# Mutating a nanobody against a PadR family regulator

The target was a bacterial PadR family transcriptional regulator.

Target sequence: MKSKLERRMFLGFIYIHILHHALEAPIYGSWMIEELREHGYDMSAGTLYPILHRMEDEGLLETEKVIVNAHQRIHYQCTPFGAQMLQKSKRKLSELLNEI

Starting nanobody, numbered sequentially along the chain, as is the target: EVQLVESGGGVVQPGGSLRLSCAASGFTISRNAMYWYRQAAGIERELIASILRSGDAGYVDSVKGRFTISRDNSENTMYLQMNSLRAEDTGLYYCAKRNEDAIKDRKSPKDALYWGQGTLVTVSS

A model of the two together, with the target as the first chain:
């Protein structure tokens, strides 16, 4: 994202994308970058990894180191609090869409 | 073959306690993140508690302080201690384990979790 305004406007949607996917199955950084790109979010590692770390600090995600094809990888998964916040966010989005 | 068998459900009065068990076979419980879900009538299953490989536990607000997730690695069994039960805790309780193969093809329709059959908890009001 090159625009400061666009980052501010879309950060909440990016959080929701991350929580949704991490609730379905563990995710990792490069996977999430490609997933966001497919949805039209031009995302670099330098932008996404700070977001993931912040979400972990906030208690929305937890991390585990796993071995995949003989390499260590950090997997992110949604916490119960993260799932609760996802449901709350979906209700807020539904309300907003009904207003606009 | 991964199998999960829940037990310990029953009928209890408000304020009472129950301990649910999840006996696991086909994998080592301490090497996996494990989950408890519940399903009330007419509602989708909701994630209520997790325990990571490290032993770190997480909870939704509605059960935090009342429910405790734990495991006994020697018996390959996970538990959910439920205290101060309320009518709204009534539902079918499932344990779950992540399907490791679900990551390989994120766009394929594979179940992300292995589920047990569930155990019914009824809190009579």
């Amino acid at each position: 994202m090159k625009s400061k305004l666009e980052r501010r406007m879309f950060l909440g949607f990016i959080y929701i994308h991350i929580l949704h996917h991490a609730l379905e199955a563990p995710i990792y950084g490069s996977w999430m970058i490609e997933e966001l790109r497919e949805h039209g979010y031009d995302m670099s590692a330098g932008t996404l990894y700070p977001i993931l770390h912040r979400m972990e600090d906030e208690g929305l995600l937890e991390t585990e180191k796993v071995i995949v094809n003989a390499h260590q990888r950090i997997h992110y998964q949604c916490t119960p609090f993260g799932a609760q916040m996802l449901q709350k966010s979906k209700r807020k989005l539904s309300e907003l869409l009904n207003e606009i | 073959e991964v199998q999960l068998v829940e037990s310990g459900g029953g009928v209890v009065q408000p304020g009472g306690s129950l301990r649910l068990s999840c006996a696991a076979s086909g994998f080592t419980i301490s090497r996996n993140a494990m989950y408890w879900y519940r399903q009330a009538a007419g509602i989708e299953r909701e994630l209520i508690a997790s325990i990571l490989r490290s032993g770190d536990a997480g909870y939704v607000d509605s059960v935090k302080g009342r429910f405790t997730i734990s495991r006994d690695n020697s018996e390959n069994t996970m538990y959910l201690q439920m205290n101060s039960l309320r009518a709204e805790d009534t539902g079918l309780y499932y344990c779950a384990k992540r399907n490791e193969d679900a990551i390989k093809d994120r766009k394929s329709p594979k179940d992300a979790l292995y589920w047990g059959q569930g155990t019914l908890v009824t809190v009579s009001s």

Every structure and binding outcome here came from computation, and none was measured.

## G58->S and D111->N

Honestly, the G58->S, D111->N mutant looked like an improvement in the predictions, and it became the incumbent. In CDR2, glycine had only grazed target P80. Serine packed against that proline and hydrogen-bonded to target E62, as binder S50 now did too. Small hydroxyl groups make good partners for a carboxylate.

In CDR3, N111 came just within reach of target E24 and A25, and binder R98 gained a hydrogen bond to the E24 backbone. Binder D61, meanwhile, let go of target Q84. The mutations arrived together, so neither could claim the credit alone.

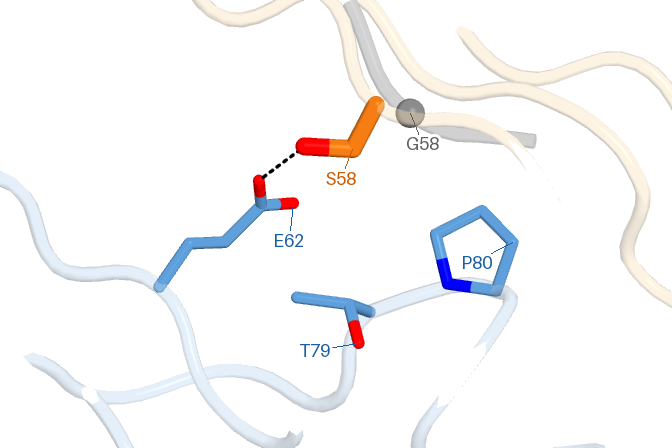
G58->S near target E62, T79 and P80, with the old side chain gray, the new one orange and target residues blue. Each close-up shows one of several predicted models, with close polar atoms joined by dashes; the text goes by what most predictions agree on, which may be fewer bonds.

## D105->M

The binder bearing D105->M was predicted to stick to the target worse than the incumbent, and was dropped. This CDR3 aspartate had made no lasting contact, and methionine only brushed target W31, while binder L52 picked up target Q77. Those contacts did not explain the loss.

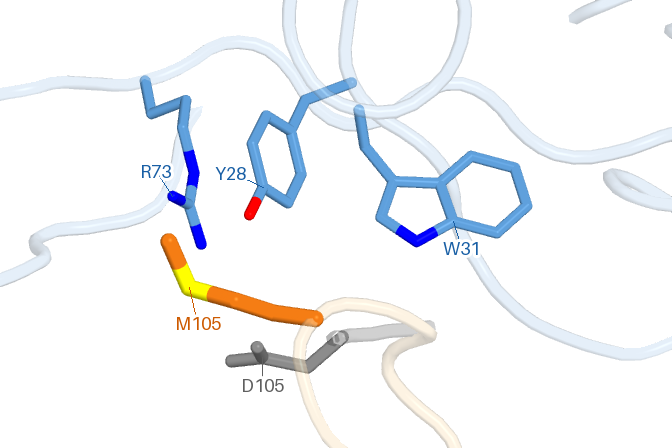
D105->M with target Y28, W31 and R73.

## S58->N and D105->F

Following S58->N and D105->F, predicted affinity fell far below the incumbent's. Binder S58 had engaged target E62 and P80, whereas D105 had no steady partner. The mutant could not be placed reliably on the target, so the blame could not be divided.

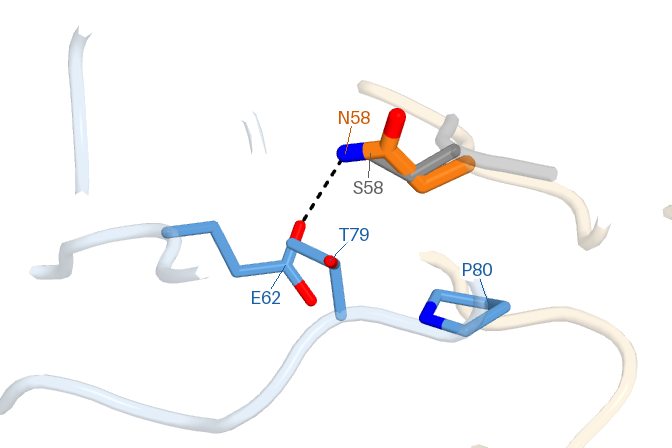
S58->N beside target E62, T79 and P80.

## L52->H and A102->I

With L52->H and A102->I, the binder was expected to bind less strongly, so the incumbent stayed. L52 in CDR2 had rested against target E62 and E64, while A102 in CDR3 had no regular contact. No trustworthy pose emerged, and either mutation could have been responsible.

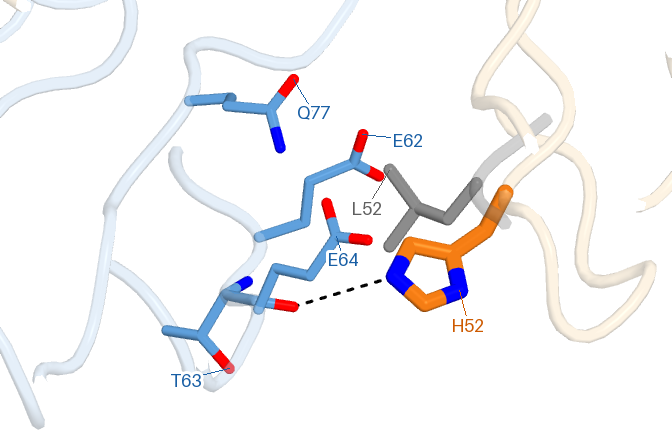
L52->H with target E62, T63, E64 and Q77.

## A33->Y and R106->I

The A33->Y, R106->I mutant looked like a wash in the predictions, and was not kept. In CDR1, alanine had hardly reached target Q77; tyrosine lay against target P26 and Q77 and hydrogen-bonded to E64. Binder Y35 and S54 also gained contacts. In CDR3, however, isoleucine gave up arginine's packing on target W31 and its salt bridge to E38. Plausibly, the gains and losses cancelled.

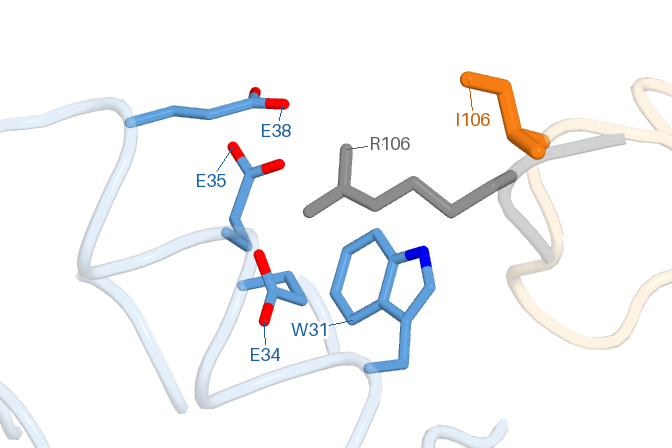
R106->I with target W31, E34, E35 and E38.

## P109->Y

The binder bearing P109->Y was modelled as sticking about as well as the incumbent, which remained in place. Unlike proline, this CDR3 tyrosine settled against target A25, but binder R53 lost its backbone hydrogen bond to target E64. So a new contact did not guarantee a net gain.

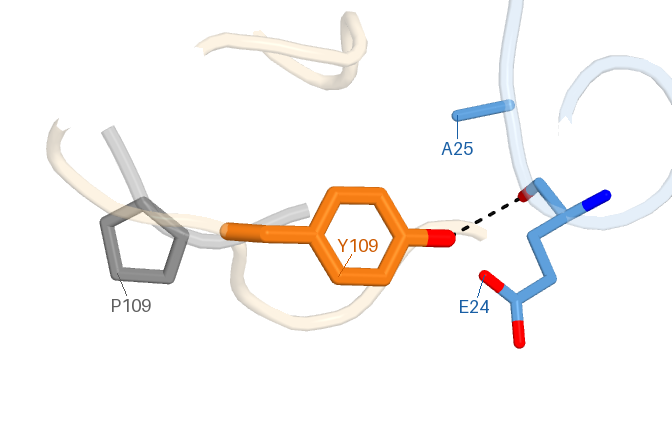
P109->Y near target E24 and A25.

## S58->Y

Computed affinity after S58->Y dropped sharply relative to the incumbent. There was no dependable pose to inspect. Tyrosine kept a hydroxyl, but at the far end of a ring, probably too far out to copy serine's bond to target E62.

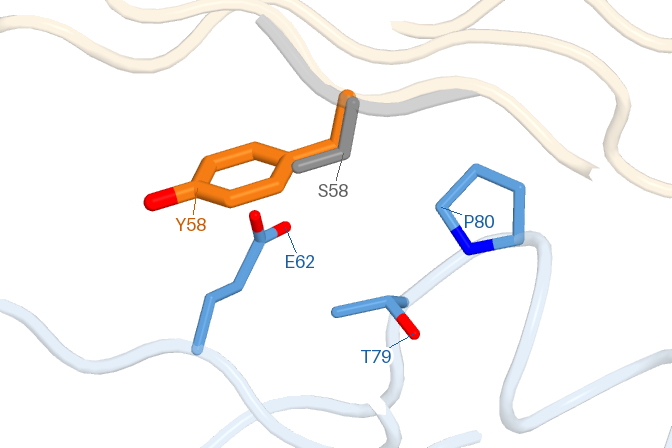
S58->Y laid onto the earlier design's pose, with target E62, T79 and P80.

## S58->F

Given S58->F, the binder was predicted to bind less strongly than the incumbent. Phenylalanine packed against target E62 and P80 but had no hydroxyl to offer the carboxylate. Binder S50 also lost its bond to E62, and binder V60 came off target Q84. Apparently, packing was a poor substitute for those hydrogen bonds.

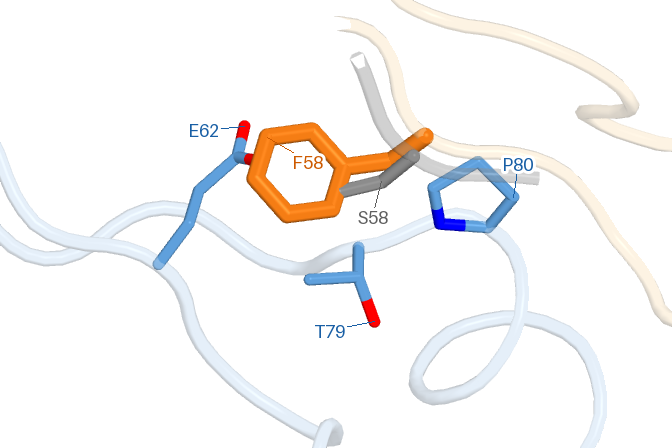
S58->F beside target E62, T79 and P80.

## R53->Y and N111->D

Frankly, the R53->Y, N111->D mutant looked like a big step backward in the predictions. R53 in CDR2 had held target E64 through a backbone hydrogen bond and a salt bridge, and N111 had skimmed target E24 and A25. Tyrosine removed a positive charge and aspartate restored a negative one, both near target glutamates, but without a credible pose that explanation remained a guess.

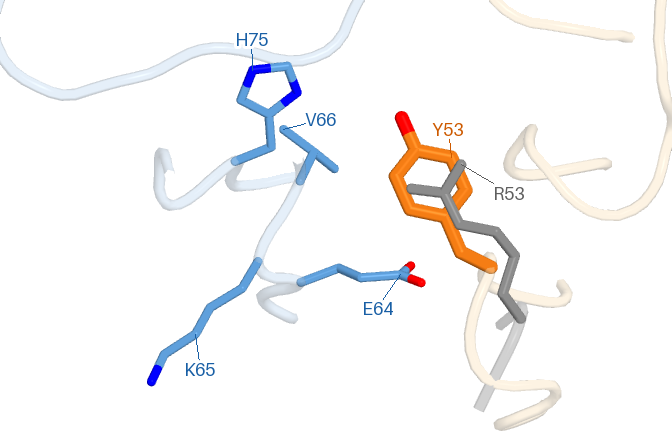
R53->Y with target E64, K65, V66 and H75.

## R53->I and R106->I

The binder bearing R53->I and R106->I was predicted to stick far worse than the incumbent. These arginines had formed salt bridges with target E64 and E38, respectively. Removing both charges may have been too much for this acidic surface, although the mutant's placement was too uncertain to tell.

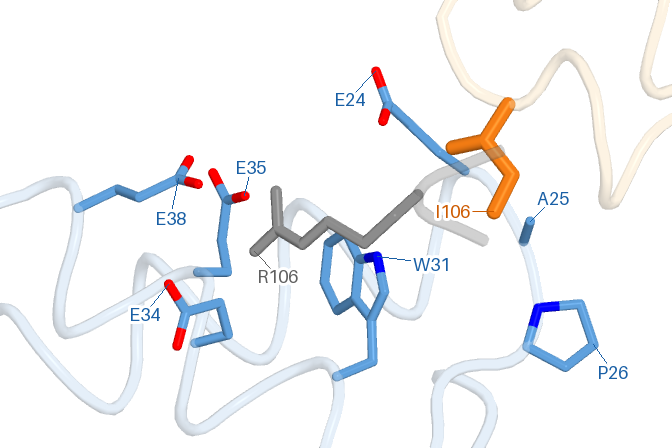
R106->I laid onto the earlier design's pose, with target residues including P26, W31 and E38.

## S50->F

Predicted affinity following S50->F decreased steeply, and the incumbent stood. This CDR2 serine had sat against target P80 while bonding to E62. The mutant found no convincing pose; presumably the ring was too bulky, and it could not supply the hydrogen bond.

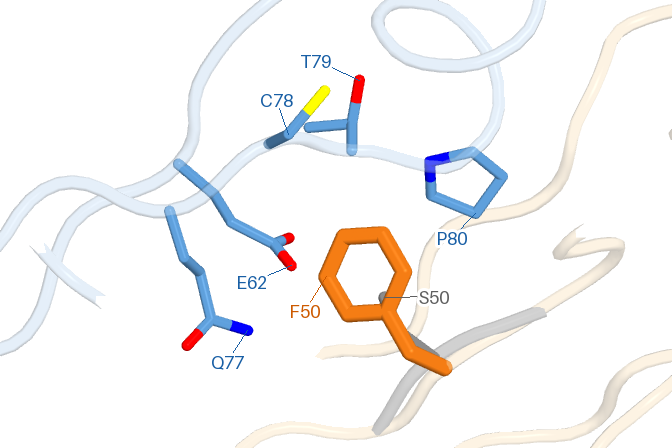
S50->F laid onto the earlier design's pose, with target residues including E62, Q77 and P80.

## R31->D and N111->E

Mutated by R31->D and N111->E, the binder was expected to bind about as strongly, and neither change was carried forward. Position 31 in CDR1 had no stable target contact before or after, and position 111 lost only its faint touch on target E24 and A25. These peripheral sites seemed to tolerate negative charge.

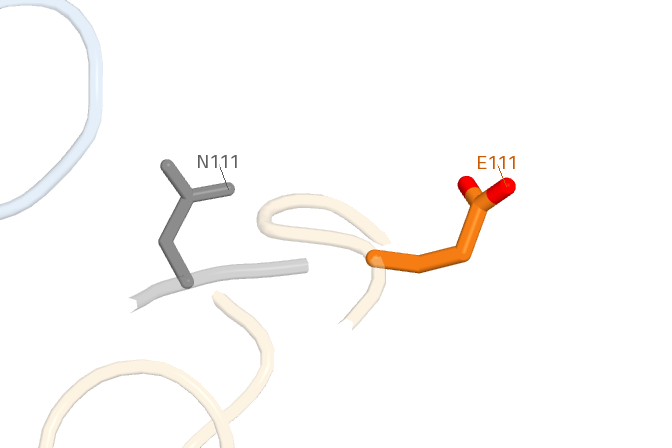
N111->E, with the old binder laid onto the new pose and no target residue close enough to draw.

## R98->Y

Honestly, the R98->Y mutant looked like an improvement in predicted binding, and it took over as the incumbent. In CDR3, arginine had packed against target A25 and P26 and hydrogen-bonded to the E24 backbone. Tyrosine kept the packing and bonded to the target's L23 backbone instead. Binder R106 also gained packing on target A25 and a bond to the P26 backbone. A flat ring with a polar tip likely suited this small hydrophobic patch edged by exposed backbone.

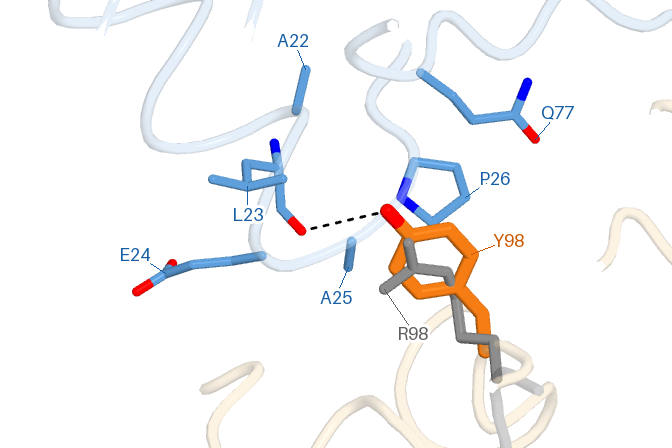
R98->Y with target A22 through P26 and Q77.

## S50->H

The binder bearing S50->H was computed to stick much worse than the new incumbent. Its position on the target was unresolved. Histidine can form hydrogen bonds, so this result, alongside phenylalanine's, suggested that size mattered beside target E62 and P80.

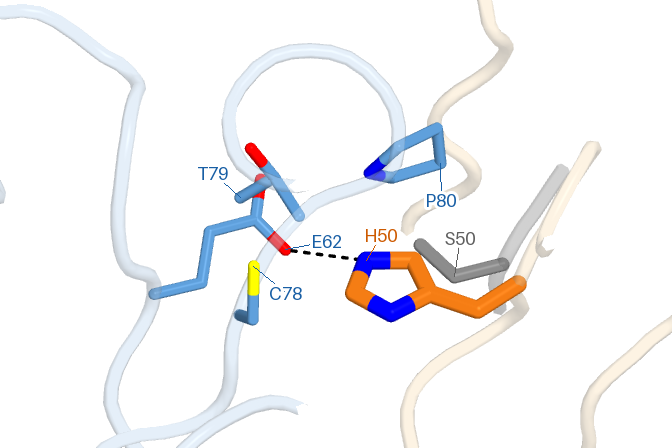
S50->H near target E62, C78, T79 and P80.

## Y98->E

Modelled affinity after Y98->E fell far short of the incumbent's, and no reliable complex emerged. Glutamate removed the ring that had covered target A25 and P26, and probably brought an unwelcome negative charge near target E24.

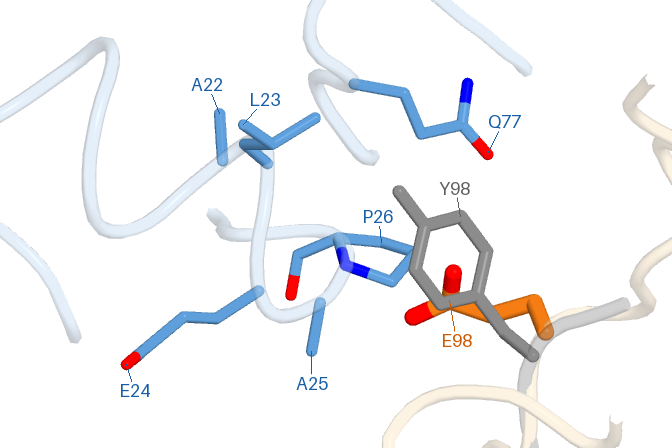
Y98->E laid onto the earlier design's pose, with target A22 through P26 and Q77.

## L52->Y

With L52->Y, the binder was predicted to bind far less strongly, so leucine stayed. It had leaned on target E62 and E64, and the mutant gave no clear pose for comparison. Perhaps a ring did not fit here, which would agree with the earlier double mutant containing histidine.

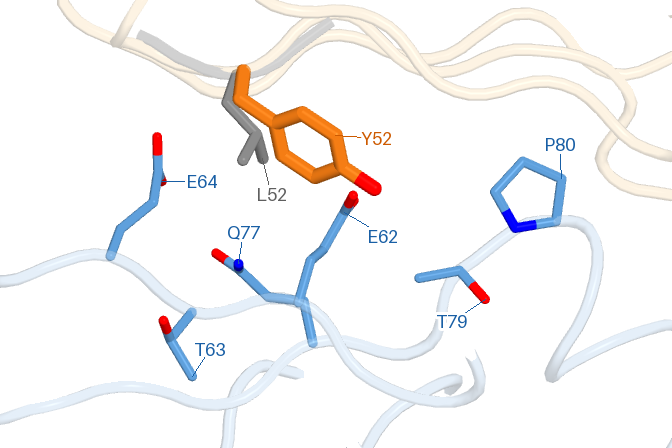
L52->Y laid onto the earlier design's pose, with target residues including E62, E64 and Q77.

## S58->D

The S58->D mutant looked like a long step backward in the predictions. Aspartate still touched target P80, but neither it nor binder S50 bonded to target E62, and other packing shifted. Repulsion between carboxylates was a likely cause. The incumbent's serine had fared better than acidic and aromatic replacements alike.

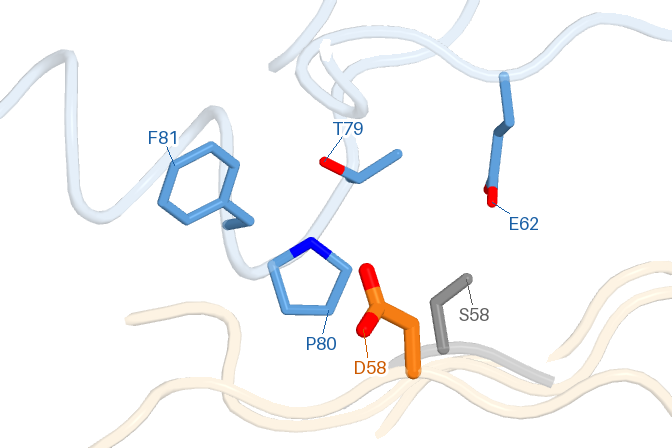
S58->D with target E62, T79, P80 and F81.

## I29->V and Y98->R

The binder bearing I29->V and Y98->R was expected to stick far worse than the incumbent. Position 29 in CDR1 made no persistent contact either way. Arginine at 98 kept only the packing on target P26, and binder R106 lost contacts with target A25, P26 and W31. The earlier single mutation at 98 pointed to the reversion, though valine could have contributed.

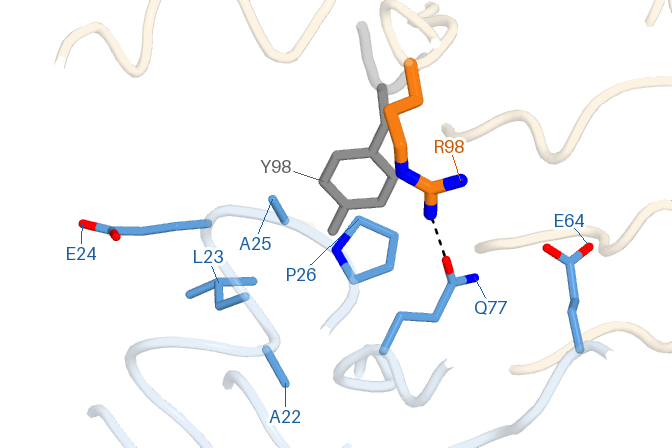
Y98->R with target A22 through P26, E64 and Q77.

## R53->T

Predicted affinity following R53->T increased, and this mutant became the incumbent. Threonine kept the backbone hydrogen bond and packing with target E64, and replaced the salt bridge with a side-chain hydrogen bond. The bond to the target's K65 backbone disappeared, as did several contacts of binder R106. Perhaps a short, less flexible side chain held E64 at a lower cost; the contacts alone did not settle it.

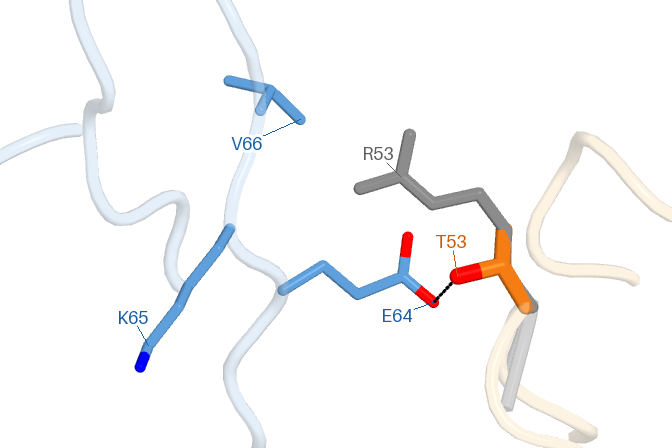
R53->T beside target E64, K65 and V66.

## G58->S, D111->N, R98->Y and R53->T together

The best design overall carried these four mutations. It was predicted to bind far better than the starting nanobody, with a confidently modelled interface.

Final sequence: EVQLVESGGGVVQPGGSLRLSCAASGFTISRNAMYWYRQAAGIERELIASILTSGDASYVDSVKGRFTISRDNSENTMYLQMNSLRAEDTGLYYCAKYNEDAIKDRKSPKNALYWGQGTLVTVSS

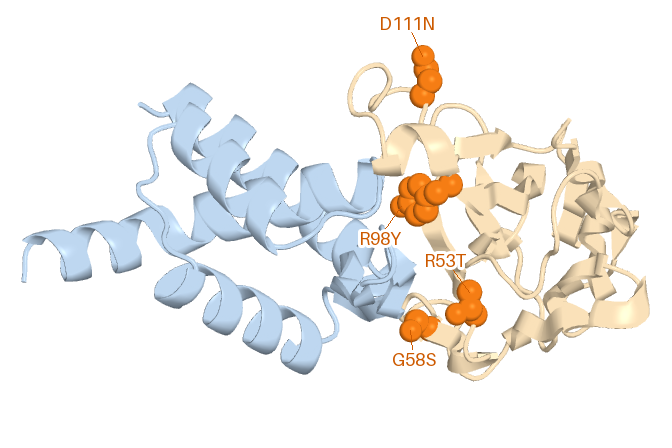
The whole final complex, with the target pale blue, the binder pale orange and side chains that differ from the start as orange spheres.

So what did this target want? In CDR2, the predictions favored small hydroxyl side chains facing an acidic strand: binder S50 and S58 bonded to target E62 while packing against P80, and binder T53 bonded to target E64. Binder L52 supplied aliphatic packing against both glutamates.

In CDR3, they favored tyrosine at 98, which lay along target L23 through P26 and bonded to the backbone of A22 and L23. Binder I103 packed against target P26 and H75, and binder R106 against target W31. Elsewhere, binder Y35 bonded to target Q77, and framework residues L47 and V60 met target P80, although these, like I103, were never varied.

The predictions argued against rings at binder positions 50, 52 and 58, against acids at 58 and 98, and against swapping both 53 and 106 to isoleucine. They favored compact side chains at the target's acidic strand, and an aromatic ring with a hydroxyl at its A25 and P26 loop.